A phenylalanine on a terminase from Negativicutes anchors this site, its ring surrounded by side chains from the second and third helices of an 83-residue minibinder.

Target sequence: MANELTKEEKAQEVYAKQQEYVETLIADGTLPKIRMITRKQRKALDKANLNYLKLPITDKRNPFAVQEDCYDWILDTVYKEHDFSNLPNNVCLVFARMTFASTYQDELAEKN

Starting binder: SKDEKEIISLILELMENIKKGDLFKAEVSYSRLKKKYEKAYDNGKLSDSFISVVTKVMRLLFKDFFILYIKNRRKKKKKKKNQ

Predicted structure:
Amino acid sequence: MANELTKEEKAQEVYAKQQEYVETLIADGTLPKIRMITRKQRKALDKANLNYLKLPITDKRNPFAVQEDCYDWILDTVYKEHDFSNLPNNVCLVFARMTFASTYQDELAEKN
Amino acid sequence: SKDEKEIISLILELMENIKKGDLFKAEVSYSRLKKKYEKAYDNGKLSDSFISVVTKVMRLLFKDFFILYIKNRRKKKKKKKNQ
């Protein structure tokens, strides 16, 4: 029902611009430059069962919570020296997703 | 249940938007689904069997959604050509 999305299409516009906004915060220095997750950190993320792309199908946790925990882990571990406490949570999660994507994009795109 | 039917509808909407390759609409569908599911989950409105099914489905959709996100990111990096 495409037409019933009018109010949600306005919310869509805000959502799509969230990543552009985060990119401006990186550019002006409010957020650090995107880092890649190191090899040691990737193994630790997998060992903690927080890589939401690799979880077994028997995992019974709330899948949305696991995804957020993955992103929080990235913020706490990869950017441990940066204070995110004054930034909106959605901004921080988008930033973490950008870090996750930078690390895994070649691996996933290559395998399709 | 009513909540479970609404969640199924939102999952199907997300699947359709991912299949279309429409990242913008997929992000909105994802946000609506997440909000509804977490509220119902936290309020004890979902059966254990329903939670199990959704968890299995979402594990697959997270992969497809992430692939869509990466593809969209590569298109932006190559430049949107049209102004």

All structures and outcomes here are computed, and none has been measured in a laboratory.

That phenylalanine, F64, lies against binder residues Y30, L33, K34, Y37, E38, M58 and F62. Elsewhere, the target's R97 forms a salt bridge with binder E27, and the binder's third helix runs across target A101, Q105 and L108. Each design is compared with the current lead, initially the starting binder, and every change is to the binder.

What does Y69L, in the third helix, do to binding?

Result: It is predicted to impair binding. Tyrosine hydrogen-bonds to target Q19 and rests against Q19, R97 and A101, whereas leucine keeps only the R97 contact. The shorter, branched side chain probably cannot span this patch.

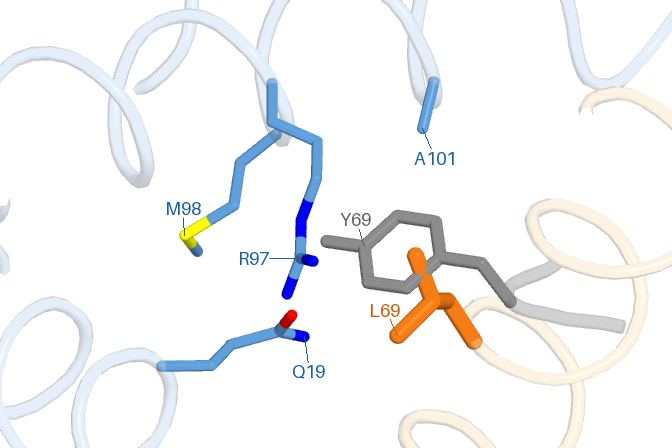
Y69L is shown with the old side chain in gray, the new one in orange, and target Q19, R97, M98 and A101 in blue. Dashes in these pictures mark polar contacts in a single prediction; the text counts only contacts that most of the models share.

How does F65D, a turn earlier in that helix, fare?

Result: Predicted binding is far weaker. F65 only grazes target R97, so direct contacts do not explain the loss, and the altered binder cannot be placed reliably on the target. A charge in place of a hydrophobic ring may disturb the binder's own packing.

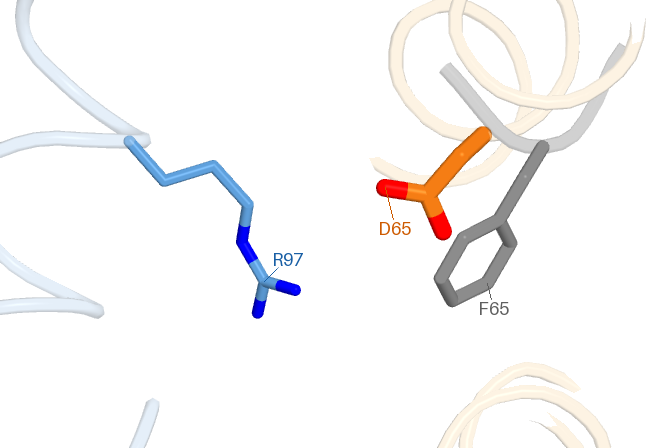
F65D is shown beside target R97.

What happens when Y69H swaps one ring for another?

Result: The change is predicted to be deleterious. Histidine hardly reaches target R97 and loses tyrosine's contacts with Q19 and A101, suggesting that a smaller, more polar ring covers this surface poorly.

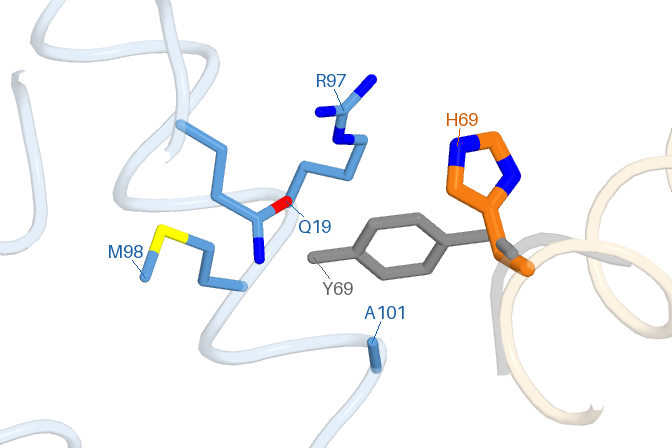
Y69H appears with target Q19, R97, M98 and A101.

What follows from E27R, a charge reversal in the second helix?

Result: Predicted binding is weaker. The salt bridge to target R97 disappears, and the arginine lies against target Y15 instead. Contacts shift elsewhere too: binder E38 gains a hydrogen bond to target N62, while binder Y69 loses its packing against R97 and A101. A positive charge probably suits the surroundings of R97 poorly.

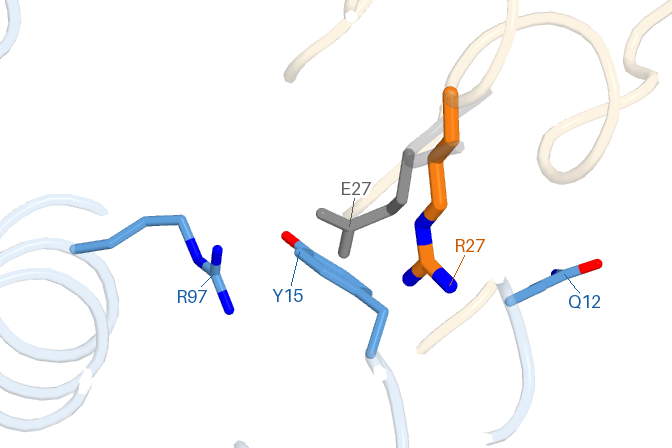
E27R is drawn with target Q12, Y15 and R97.

How does I70Y, in the third helix, compare with the current lead?

Result: It is predicted to impair binding. Isoleucine touches target Q105 and L108; tyrosine keeps Q105 but trades L108 for A109. Neighboring binder residues gain contacts, which apparently do not make up for the aliphatic fit between isoleucine and leucine.

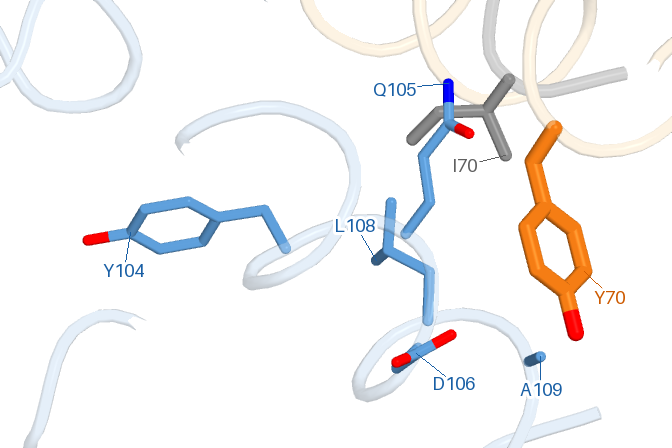
I70Y is shown with target residues including Q105, L108 and A109.

What if E27A trims the second-helix glutamate to a methyl group?

Result: This design is predicted to bind more weakly. Alanine cannot pair with target R97 and only brushes Y15. Since it adds neither bulk nor positive charge, the lost salt bridge is the likeliest cost shared by E27A and E27R.

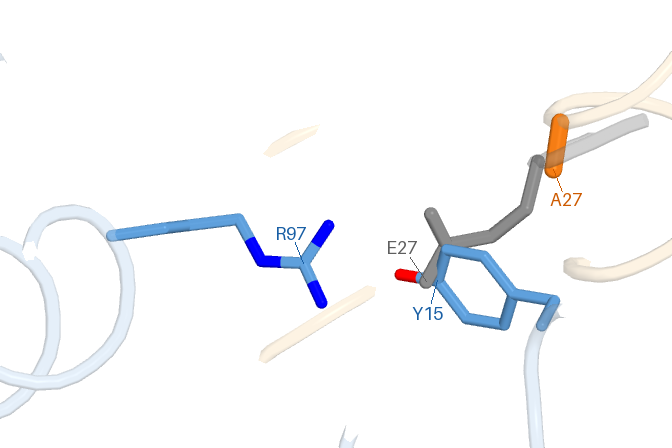
E27A appears beside target Y15 and R97.

What is the effect of Y69F, which removes the tyrosine's hydroxyl?

Result: It is predicted to be neutral, and the change is not kept. The hydrogen bond to target Q19 goes, but the ring still covers Q19, R97 and A101. Although some distant contacts also shift, this suggests that tyrosine contributes mainly through its ring.

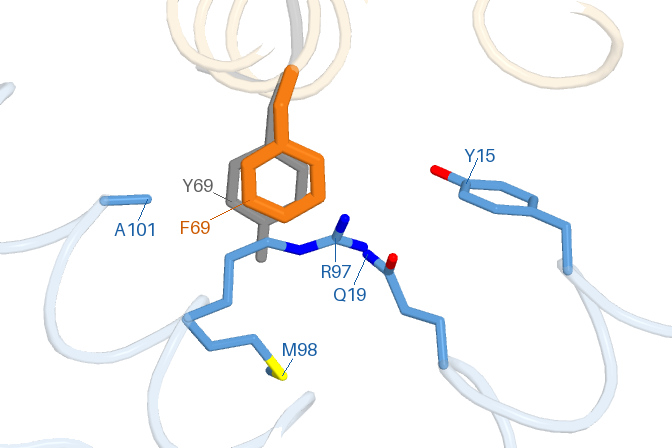
Y69F is drawn with target Y15, Q19, R97, M98 and A101.

Does I67H, in the third helix, alter binding?

Result: Predicted binding is about the same, so I67 stays. Isoleucine skims target N112, and histidine skims L108. Neither is closely engaged, which may be why a more polar side chain is tolerated.

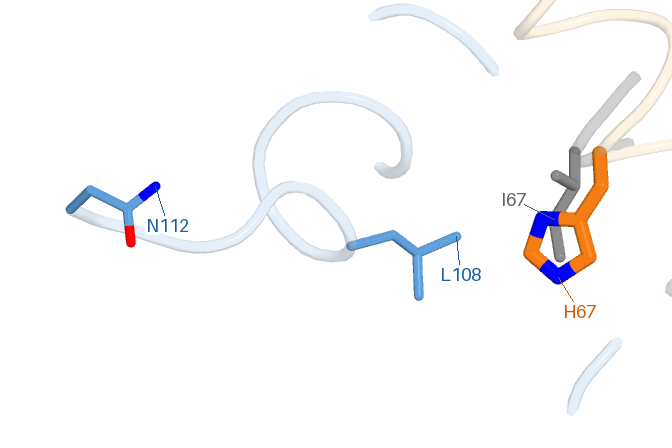
I67H is shown near target L108 and N112.

What comes of V28N, in the second helix?

Result: The change is predicted to be neutral and is set aside. Valine lies against target Q12, while asparagine lies against Y15. This partly polar surface seems to accept either small side chain.

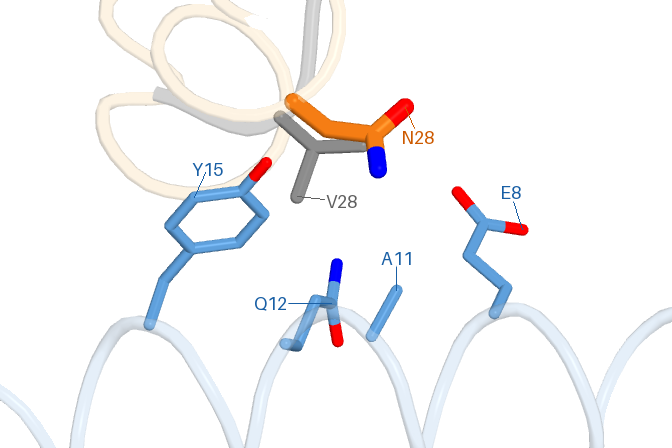
V28N appears with target E8, A11, Q12 and Y15.

How does Y69E fare, with an acid in place of the ring?

Result: Predicted binding is essentially unchanged, and the starting binder remains the current lead. Glutamate gives up the ring's packing and the Q19 hydrogen bond but forms a salt bridge with target R97, which binder E27 no longer does. Charge pairing from position 69 appears to offer an alternative arrangement, with the two acids possibly competing for one arginine.

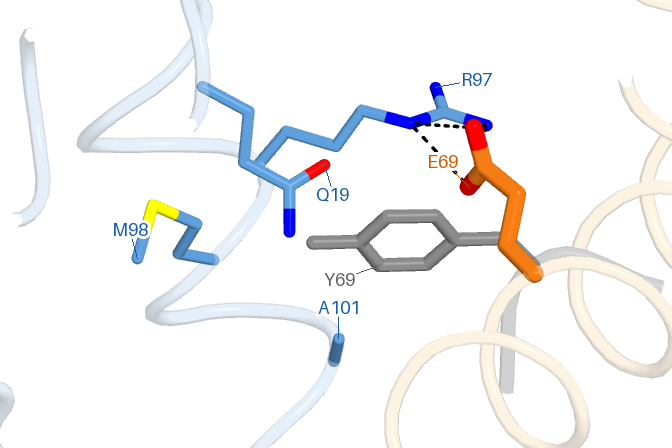
Y69E is drawn with target Q19, R97, M98 and A101.

And what does Y69S do at the same position?

Result: It is predicted to impair binding severely. Serine still hydrogen-bonds to target Q19 but loses the packing against Q19, R97 and A101. Taken together, the variants suggest that this position needs either a large ring across the patch or a charge paired with R97, and that the hydrogen bond alone is insufficient.

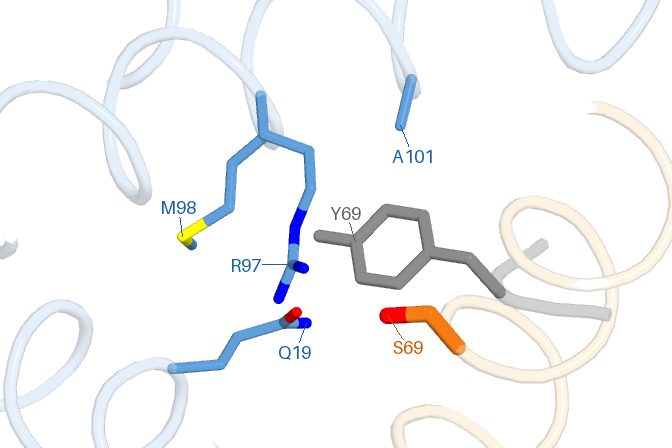
Y69S is shown with target Q19, R97, M98 and A101.

What happens with F66P, within the third helix?

Result: Predicted binding is much weaker. Phenylalanine meets target L53, F100, A101 and L108, while proline retains only A101 and L108, and binder Y69 also slips off A101. Proline lacks the backbone NH needed for helical hydrogen bonding, so distortion of the helix may compound the lost hydrophobic contact.

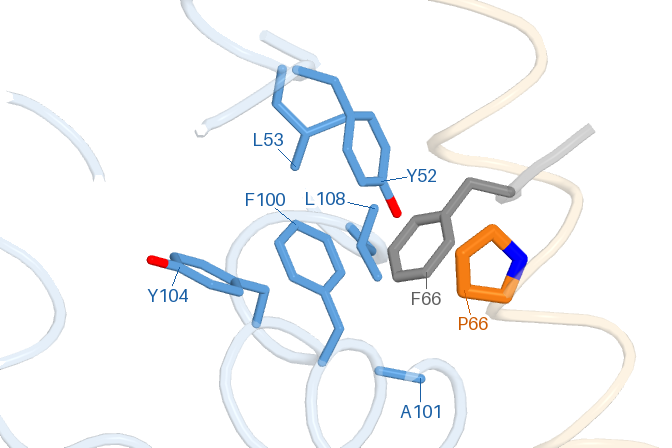
F66P appears with target residues including L53, F100, A101 and L108.

How does E38T, in the second helix, affect the design?

Result: It is predicted to improve binding, and this design becomes the current lead. Glutamate touches target F64 but sits close to the negatively charged E68. Threonine removes that like-charge pairing and hydrogen-bonds to target N62, and either effect could account for the gain. Farther away, binder T55 now meets target L55, and binder R73 hydrogen-bonds to target Q105.

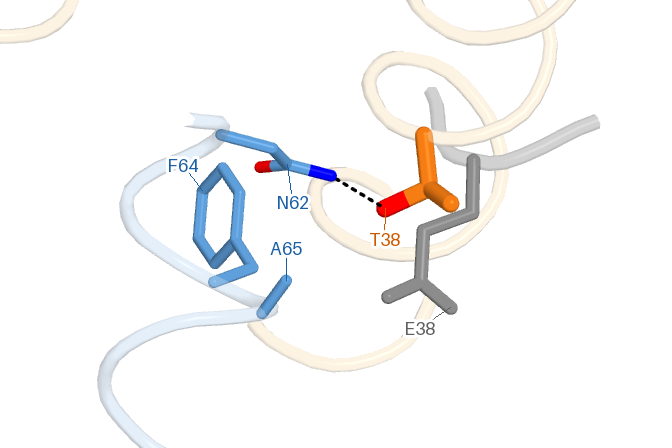
E38T is drawn with target N62, F64 and A65.

With T38 in place, what does L23Y do earlier in the second helix?

Result: The change is predicted to be beneficial and joins E38T in the current lead. Leucine makes no consistent contact with the target, whereas tyrosine hydrogen-bonds to target R97. Its length and polar tip probably bring an idle position into the interface, even as the bond from binder R73 to target Q105 is lost.

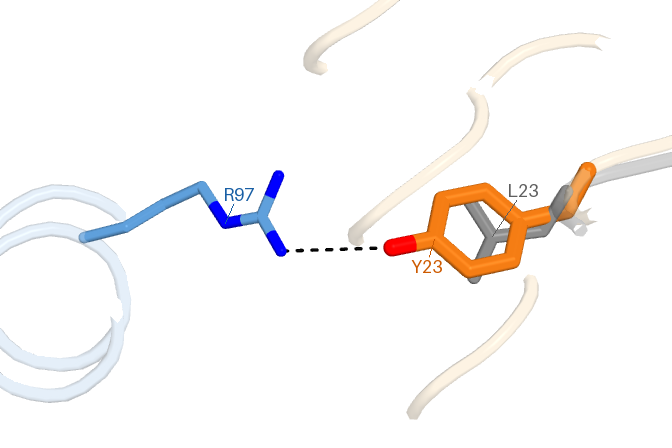
L23Y is shown beside target R97.

What is the effect of adding F66M, in the third helix, to those changes?

Result: Predicted binding is stronger, and F66M is carried forward. In the design it replaces, phenylalanine touches target L53, F100, A101, Y104 and L108. Methionine keeps F100, A101 and L108, leaves L53 and Y104, and reaches R97; binder F24 also gains contact with target Y15. A flexible hydrophobic chain may fit this surface better than a rigid ring, and unlike proline it is well suited to a helix.

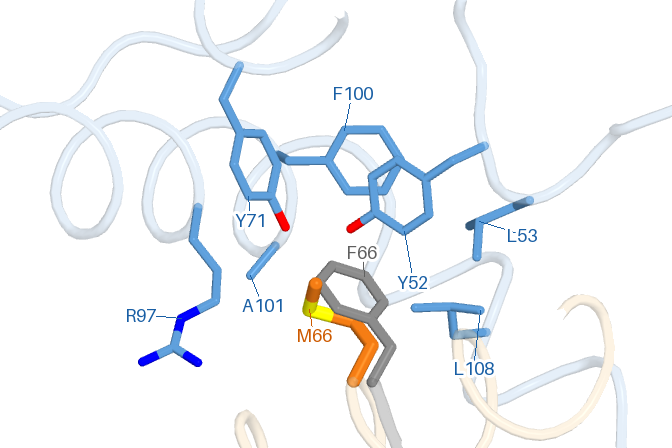
F66M appears with target residues including L53, R97, F100, A101 and L108.

How does T55M, earlier in the third helix, compare with the current lead?

Result: It is predicted to be neutral, so T55 stays. Threonine touches target L55, and methionine extends to D59 and P63 as well. However, binder Y37 loses contact with P63, and binder D48 loses its salt bridge to target K60, so the gains and losses may cancel.

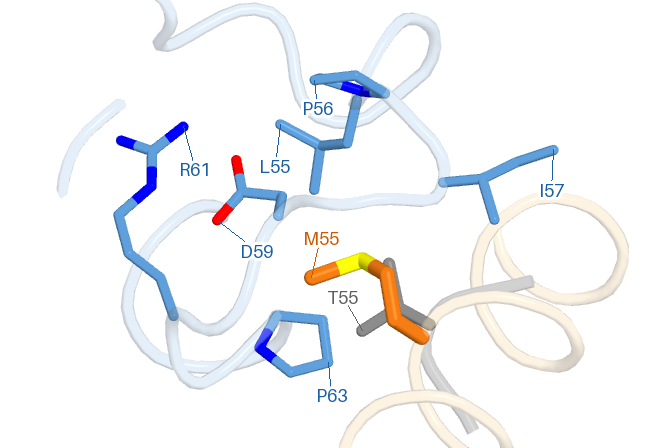
T55M is drawn with target residues including L55, D59 and P63.

The best design overall combines E38T, L23Y and F66M. Its predicted binding is far stronger than that of the starting binder, and its interface is modelled with confidence.

Final binder: SKDEKEIISLILELMENIKKGDYFKAEVSYSRLKKKYTKAYDNGKLSDSFISVVTKVMRLLFKDFMILYIKNRRKKKKKKKNQ

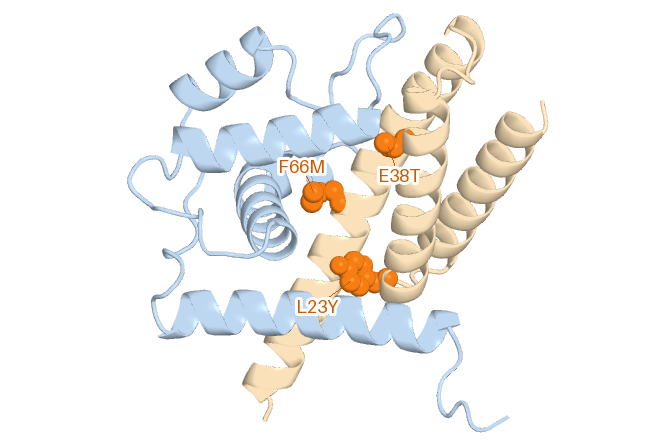
The final complex shows the target in pale blue and the binder in pale orange, with the side chains from L23Y, E38T and F66M as orange spheres.

The predictions favor a binder that engages target R97 from several directions: an acid at position 27 for a salt bridge, tyrosine at 23 for a hydrogen bond, and packing from positions 66 and 69. Methionine is the best residue tried at 66, where it also covers target F100, A101 and L108, and isoleucine is preferred to tyrosine at 70. Position 69 accepts tyrosine or phenylalanine across target Q19, R97 and A101, or, in the starting binder at least, glutamate paired with R97.

Around target F64, the modelled interface retains binder Y30, L33, K34, Y37, M58 and F62, a largely aromatic and hydrophobic group whose members are not tested individually. Beside them, position 38 favors a small, uncharged side chain that can hydrogen-bond to target N62. Binder positions 28, 55 and 67 tolerate the changes tried without benefiting from them. The predictions disfavor an acid at 38 near target E68, alanine or arginine at 27, and leucine or histidine at 69, with the largest penalties for serine at 69, aspartate at 65 and proline at 66.